Scientist: The target is a DUF1566 domain-containing protein from Comamonadaceae: MKVHPNTLPAVLPAFGSVIAGQGGMLAAILRGPIVDGIEQPPFALLVSDATEGEFEDIAWGEYGKDVPGTSSRTDGKANTEAMALTNCPAALRVRELVIDGHSDWYLPSLGELNSAAANVPELFSTEDYYWTSTQHSRLTAFVQDFEDGNSTWGDKGGERRVRAFRRTPLDALTT

The starting binder is a nanobody: EVQLVESGGGLVQAGGSLRLSCVASGIPSLSDFMAWYRQPPGNERDWVATIDKKQNNYADSVKGRFTVSRDNAKNTLYLQMNSLEPEDTATYYCWDPQYEIWGQGTLVTVSS

Where does it sit?

Colleague: Against the target's strand from Thr152 to Asp155 and nearby loops, which carry Tyr63, Tyr129 and the acidic Asp128, Glu147 and Asp148. All structures and binding effects here are computed, not measured. Numbering runs sequentially along each chain and follows no antibody scheme.

Scientist: What does the binder swap Asn57→Val do in CDR2?

Colleague: The modelled interface deteriorates. Asparagine lies against target Gly158 and hydrogen-bonds to the backbone of Glu159. Valine's side chain cannot make that bond, a possible cause, though this design has no reliable pose to inspect.

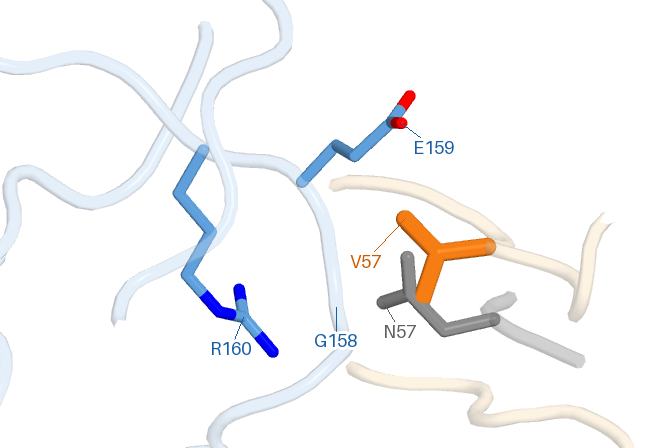
Asn57→Val, with the old side chain gray, the new one orange, and target Gly158, Glu159 and Arg160 blue. These views use one predicted model apiece and draw its polar contacts as dashes; a bond that most other predictions lack is treated as absent in the text.

Scientist: And Lys53→Tyr + Lys54→Tyr, in the same loop?

Colleague: The modelled interface deteriorates sharply. Lys53 forms salt bridges with target Asp145 and Asp148, and Lys54 with Asp145 and Glu147. The tyrosines cannot be placed with confidence, but removing two positive charges from an acidic patch is probably costly.

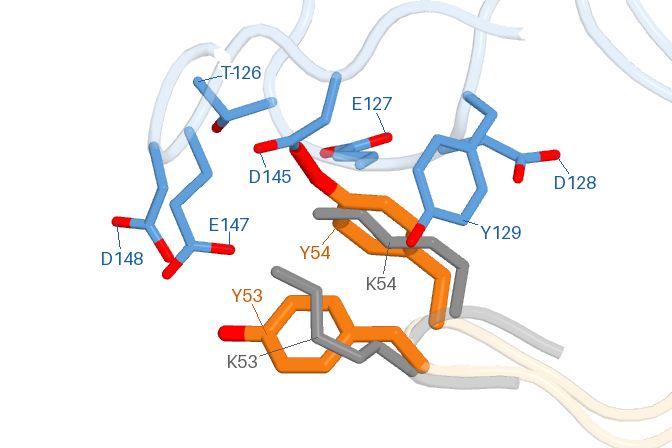
Lys53→Tyr + Lys54→Tyr beside target Tyr129, Asp145, Glu147 and Asp148.

Scientist: What about Leu30→Phe + Ser31→Leu in CDR1?

Colleague: The modelled interface is essentially unchanged. Neither position keeps in contact with the target, before or after. Elsewhere, binder Gln98 gains packing against target Trp153, while binder Trp47 loses its hydrogen bond to Asp155. The start remains the working design.

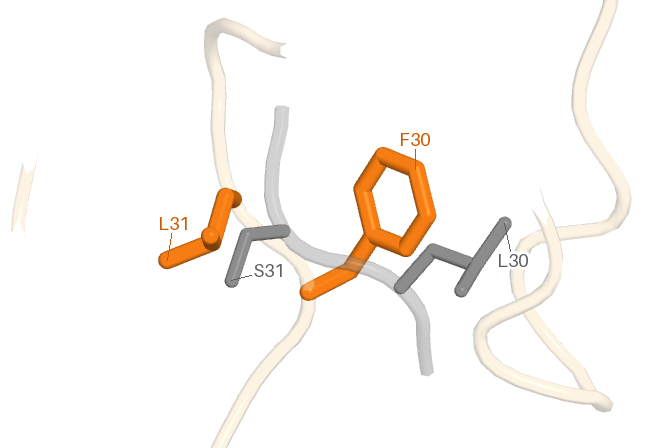
Leu30→Phe + Ser31→Leu, with no target residue near enough to draw.

Scientist: How does Thr50→Phe + Asp52→Glu fare in CDR2?

Colleague: Here the modelled interface deteriorates. Thr50 hydrogen-bonds to target Asp155, while Asp52 touches target Tyr129 and pairs with Arg160. Phenylalanine replaces a hydroxyl with bulk, and glutamate pushes the charge farther out. Either could be responsible, and the new pose is uncertain.

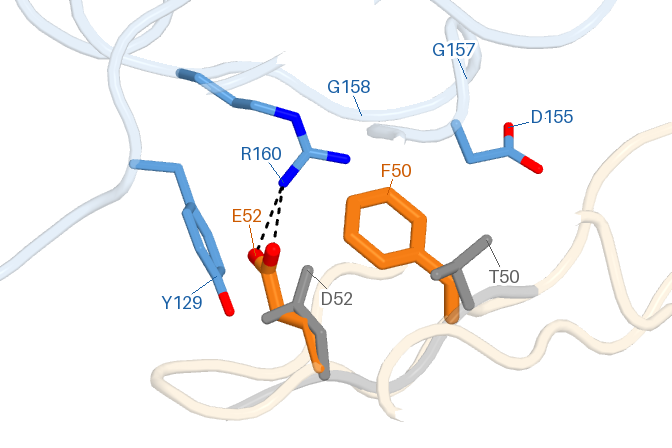
Thr50→Phe + Asp52→Glu near target Tyr129, Asp155 and Arg160.

Scientist: And Lys53→Phe alone?

Colleague: It brings a large deterioration of the modelled interface, with no dependable pose. A neutral ring cannot replace the salt bridges to target Asp145 and Asp148. Since binder Lys54 is still present, position 53 seems to need its own positive charge.

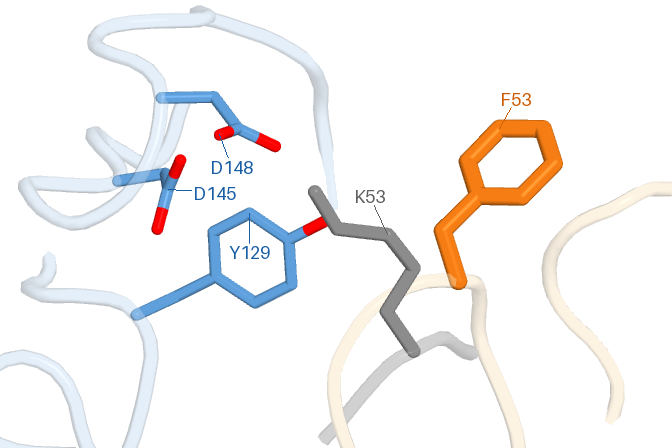
Lys53→Phe beside target Tyr129, Asp145 and Asp148.

Scientist: What happens with Ala35→Lys, at the end of CDR1?

Colleague: The modelled interface deteriorates badly. Alanine only grazes target Asp155. Lysine might seem a natural partner for that acid, but no trustworthy pose emerges. Perhaps there is too little room for a long side chain.

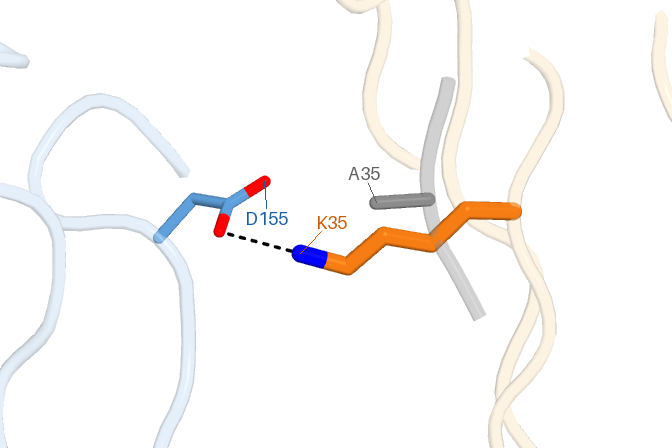
Ala35→Lys next to target Asp155.

Scientist: And Asp52→Leu + Lys54→His in CDR2?

Colleague: Again the modelled interface deteriorates steeply, leaving the pose unresolved. Leucine cannot keep Asp52's salt bridge to target Arg160. Histidine, shorter than lysine and mostly neutral, is probably a poor partner for target Asp145 and Glu147. The two effects cannot be separated.

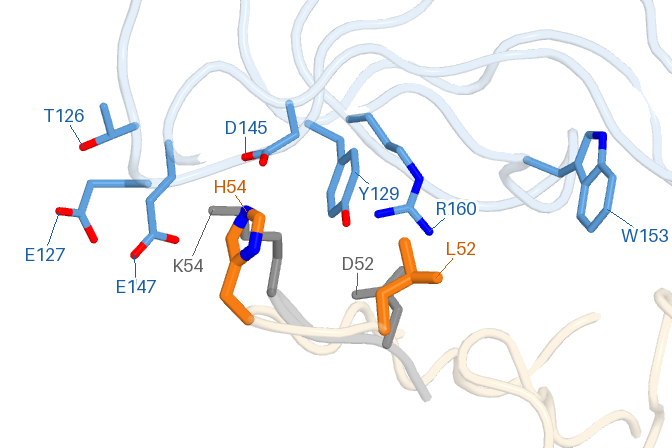
Asp52→Leu + Lys54→His among target Tyr129, Asp145, Glu147 and Arg160.

Scientist: What about Lys53→Arg + Pro97→Ile, spanning CDR2 and CDR3?

Colleague: The modelled interface improves greatly. Arginine keeps the salt bridges to target Asp145 and Asp148 and adds a hydrogen bond to Tyr129. Where proline rested against target Trp153, isoleucine makes a backbone hydrogen bond to it and packs against Gly154 and Asp155. Unlike proline, it has a backbone NH to offer a strand, which may help.

Binder Phe33 also gains contact with target Tyr129 and Thr152, while binder Trp47 loses some packing. Neither swap can take sole credit, and both enter the working design.

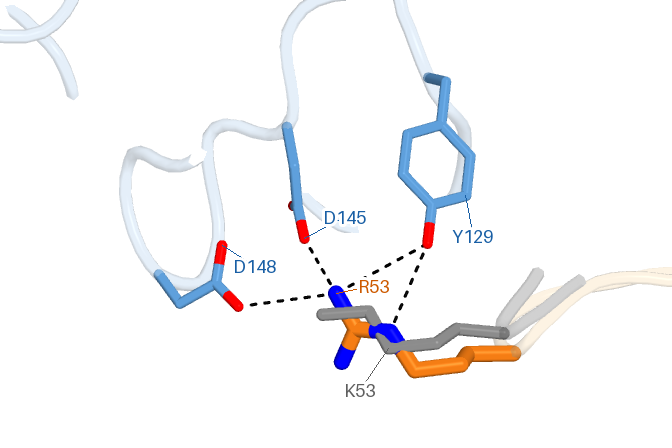
Lys53→Arg with target Tyr129, Asp145 and Asp148.

Scientist: From there, what does Gln55→Arg do in CDR2?

Colleague: It improves the modelled interface. Glutamine touches target Asp128 and hydrogen-bonds to it. Arginine keeps the packing and forms salt bridges with both Asp128 and the target's Asp57. Its reach and charge appear to suit these acids, and it is carried forward.

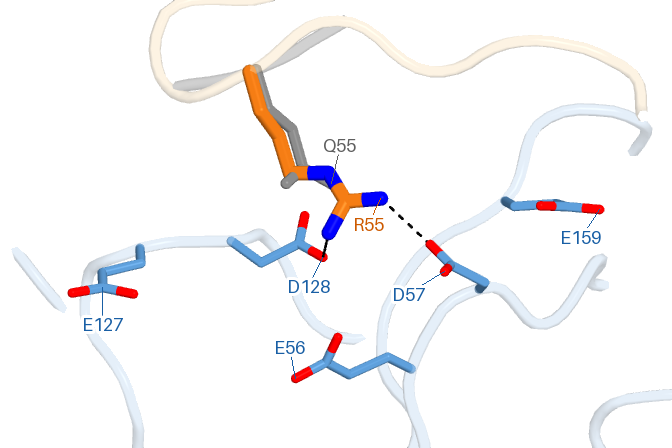
Gln55→Arg near target Asp57, Asp128 and Glu159.

Scientist: And Asn57→Ser + Gln98→Asn, in the binder's CDR2 and CDR3?

Colleague: With these, the modelled interface improves. Serine gives up the hydrogen bond to target Glu159's backbone and merely brushes that residue, but binder Arg55 now bonds there. Asn98 keeps glutamine's bond to the backbone of target Trp153 and loses the one to Thr152. These contacts do not clearly explain the gain, though they suggest that valine's earlier problem went beyond a missing bond. Both swaps join the working design.

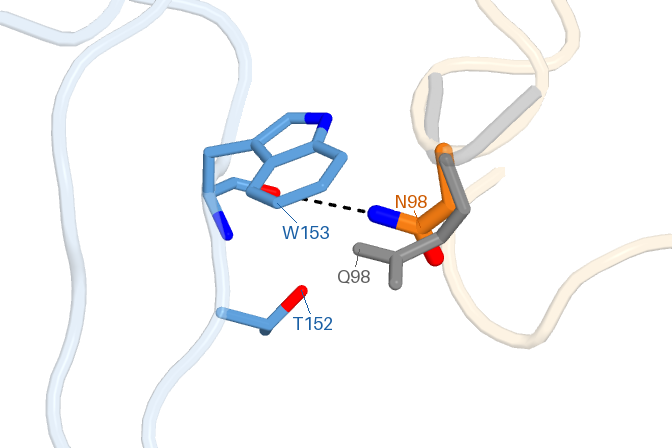
Gln98→Asn beside target Thr152 and Trp153.

Scientist: How about Leu30→Arg + Asp32→Ser in CDR1?

Colleague: The modelled interface holds about level, so neither is kept. Old and new residues alike lack lasting target contacts. Binder Arg53 loses its salt bridges to target Asp145 and Asp148 without an evident penalty, a caution against leaning too hard on any single predicted contact.

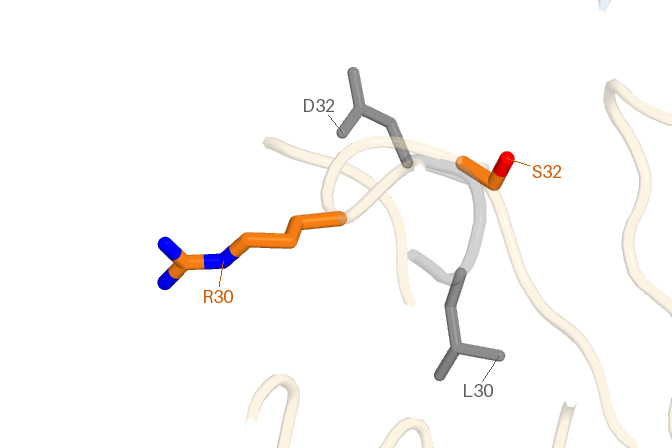
Leu30→Arg + Asp32→Ser, with the old binder laid onto the new pose and no target residue close enough to draw.

Scientist: And Pro28→Asp, also in CDR1?

Colleague: It makes no real difference to the modelled interface. Neither proline nor aspartate engages the target consistently, and the working design keeps proline.

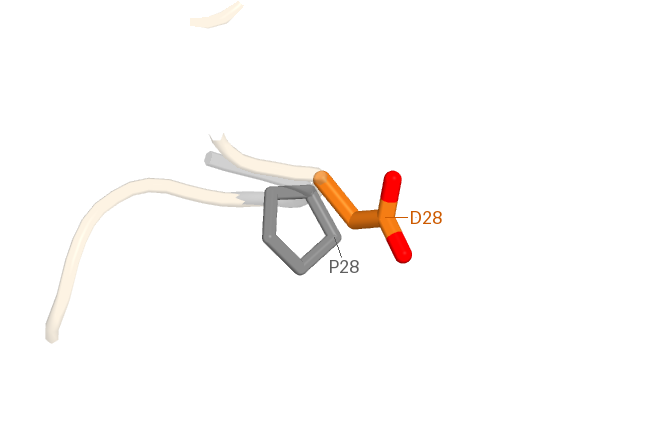
Pro28→Asp, with no target residue within drawing range.

Scientist: What does Lys54→Thr do in CDR2?

Colleague: The modelled interface deteriorates severely. Threonine still lies against target Glu127, Asp128 and Tyr129, but loses the salt bridges to Asp145 and Glu147 and the hydrogen bond to Thr126's backbone. Binder Arg53 picks up Glu147 without rescuing the design. Lysine's long reach and charged tip seem to supply what packing alone cannot.

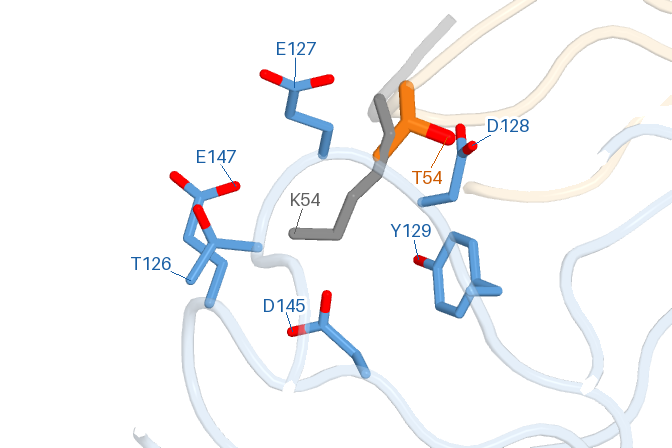
Lys54→Thr among target Thr126, Tyr129, Asp145 and Glu147.

Scientist: And Asp32→Ser by itself?

Colleague: The modelled interface stays much the same. This CDR1 position has no stable target contact with either side chain, so its charge probably matters little. The swap is not retained.

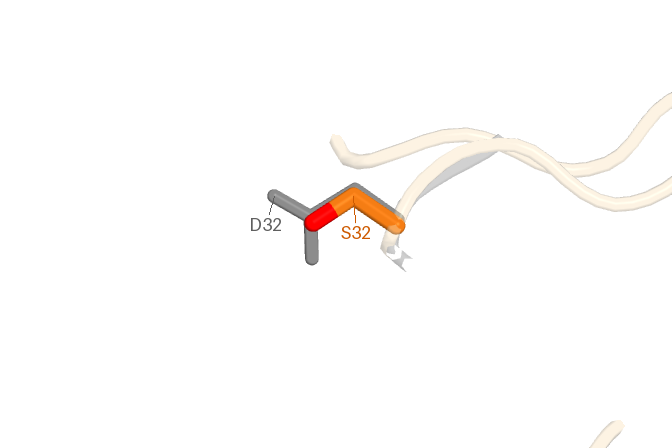
Asp32→Ser, with no target residue close enough to show.

Scientist: What about Ala35→Gly?

Colleague: The modelled interface deteriorates. Alanine's light touch on target Asp155 disappears, and binder Arg45 loses contact with target Tyr63. Taken with the lysine result, this suggests that a methyl group fits the space, while glycine may leave a gap or loosen the backbone.

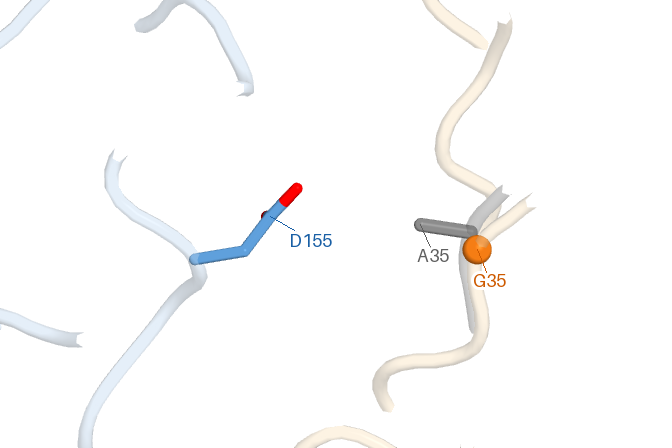
Ala35→Gly next to target Asp155.

Scientist: And Ser31→Tyr + Arg55→Lys, in CDR1 and CDR2?

Colleague: A large deterioration of the modelled interface follows. Position 31 makes no persistent contact either way. Lysine keeps the salt bridges to target Asp57 and Asp128 but lacks arginine's hydrogen bond to Glu159's backbone. Binder Phe33 and Trp95 also lose packing against target Val143 and Thr140, respectively. Arginine's branched tip may serve more partners at once, although the tyrosine could share the blame.

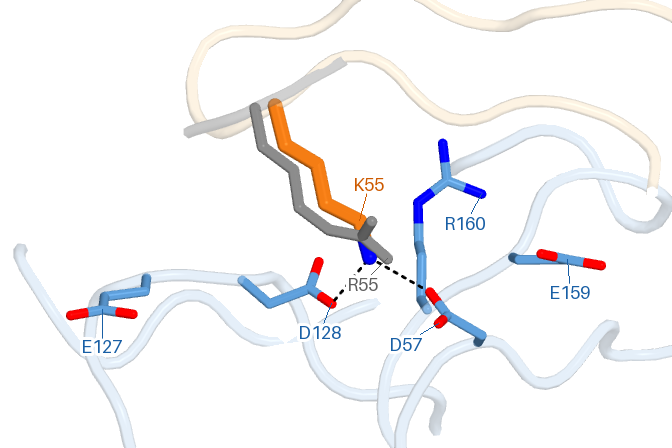
Arg55→Lys near target Asp57, Asp128 and Glu159.

Scientist: Which design comes out best overall?

Colleague: The one carrying Lys53→Arg + Gln55→Arg + Asn57→Ser + Pro97→Ile + Gln98→Asn. Its modelled interface improves greatly over the start and is predicted with confidence.

Its sequence is: EVQLVESGGGLVQAGGSLRLSCVASGIPSLSDFMAWYRQPPGNERDWVATIDRKRNSYADSVKGRFTVSRDNAKNTLYLQMNSLEPEDTATYYCWDINYEIWGQGTLVTVSS

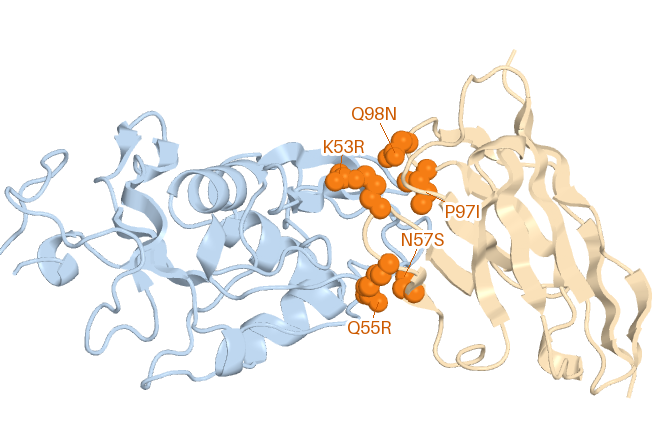
The whole final complex, with the target pale blue, the binder pale orange and the side chains that differ from the start as orange spheres.

Scientist: So what does this target want from a binder?

Colleague: The predictions favor long, positive side chains across CDR2: Arg53 facing target Asp145 and Asp148, Lys54 facing Asp145 and Glu147, and Arg55 facing Asp57 and Asp128. Along the target's strand from Trp153 to Asp155, they favor hydrophobic Ile97 and hydrogen-bonding Asn98, with a small, polar Ser57 near target Glu159, though none of those three was tested alone.

Binder Phe33, Tyr37, Trp47, Trp95 and Trp102 supply aromatic packing but were never varied. The predictions also favor keeping the binder's small Ala35 and, less certainly, Thr50 and Asp52. They argue against neutral replacements at 53 or 54, valine at 57, and lysine or glycine at 35, and they show no gain from the swaps tried at 28 and 30 to 32, which make no steady contact with the target.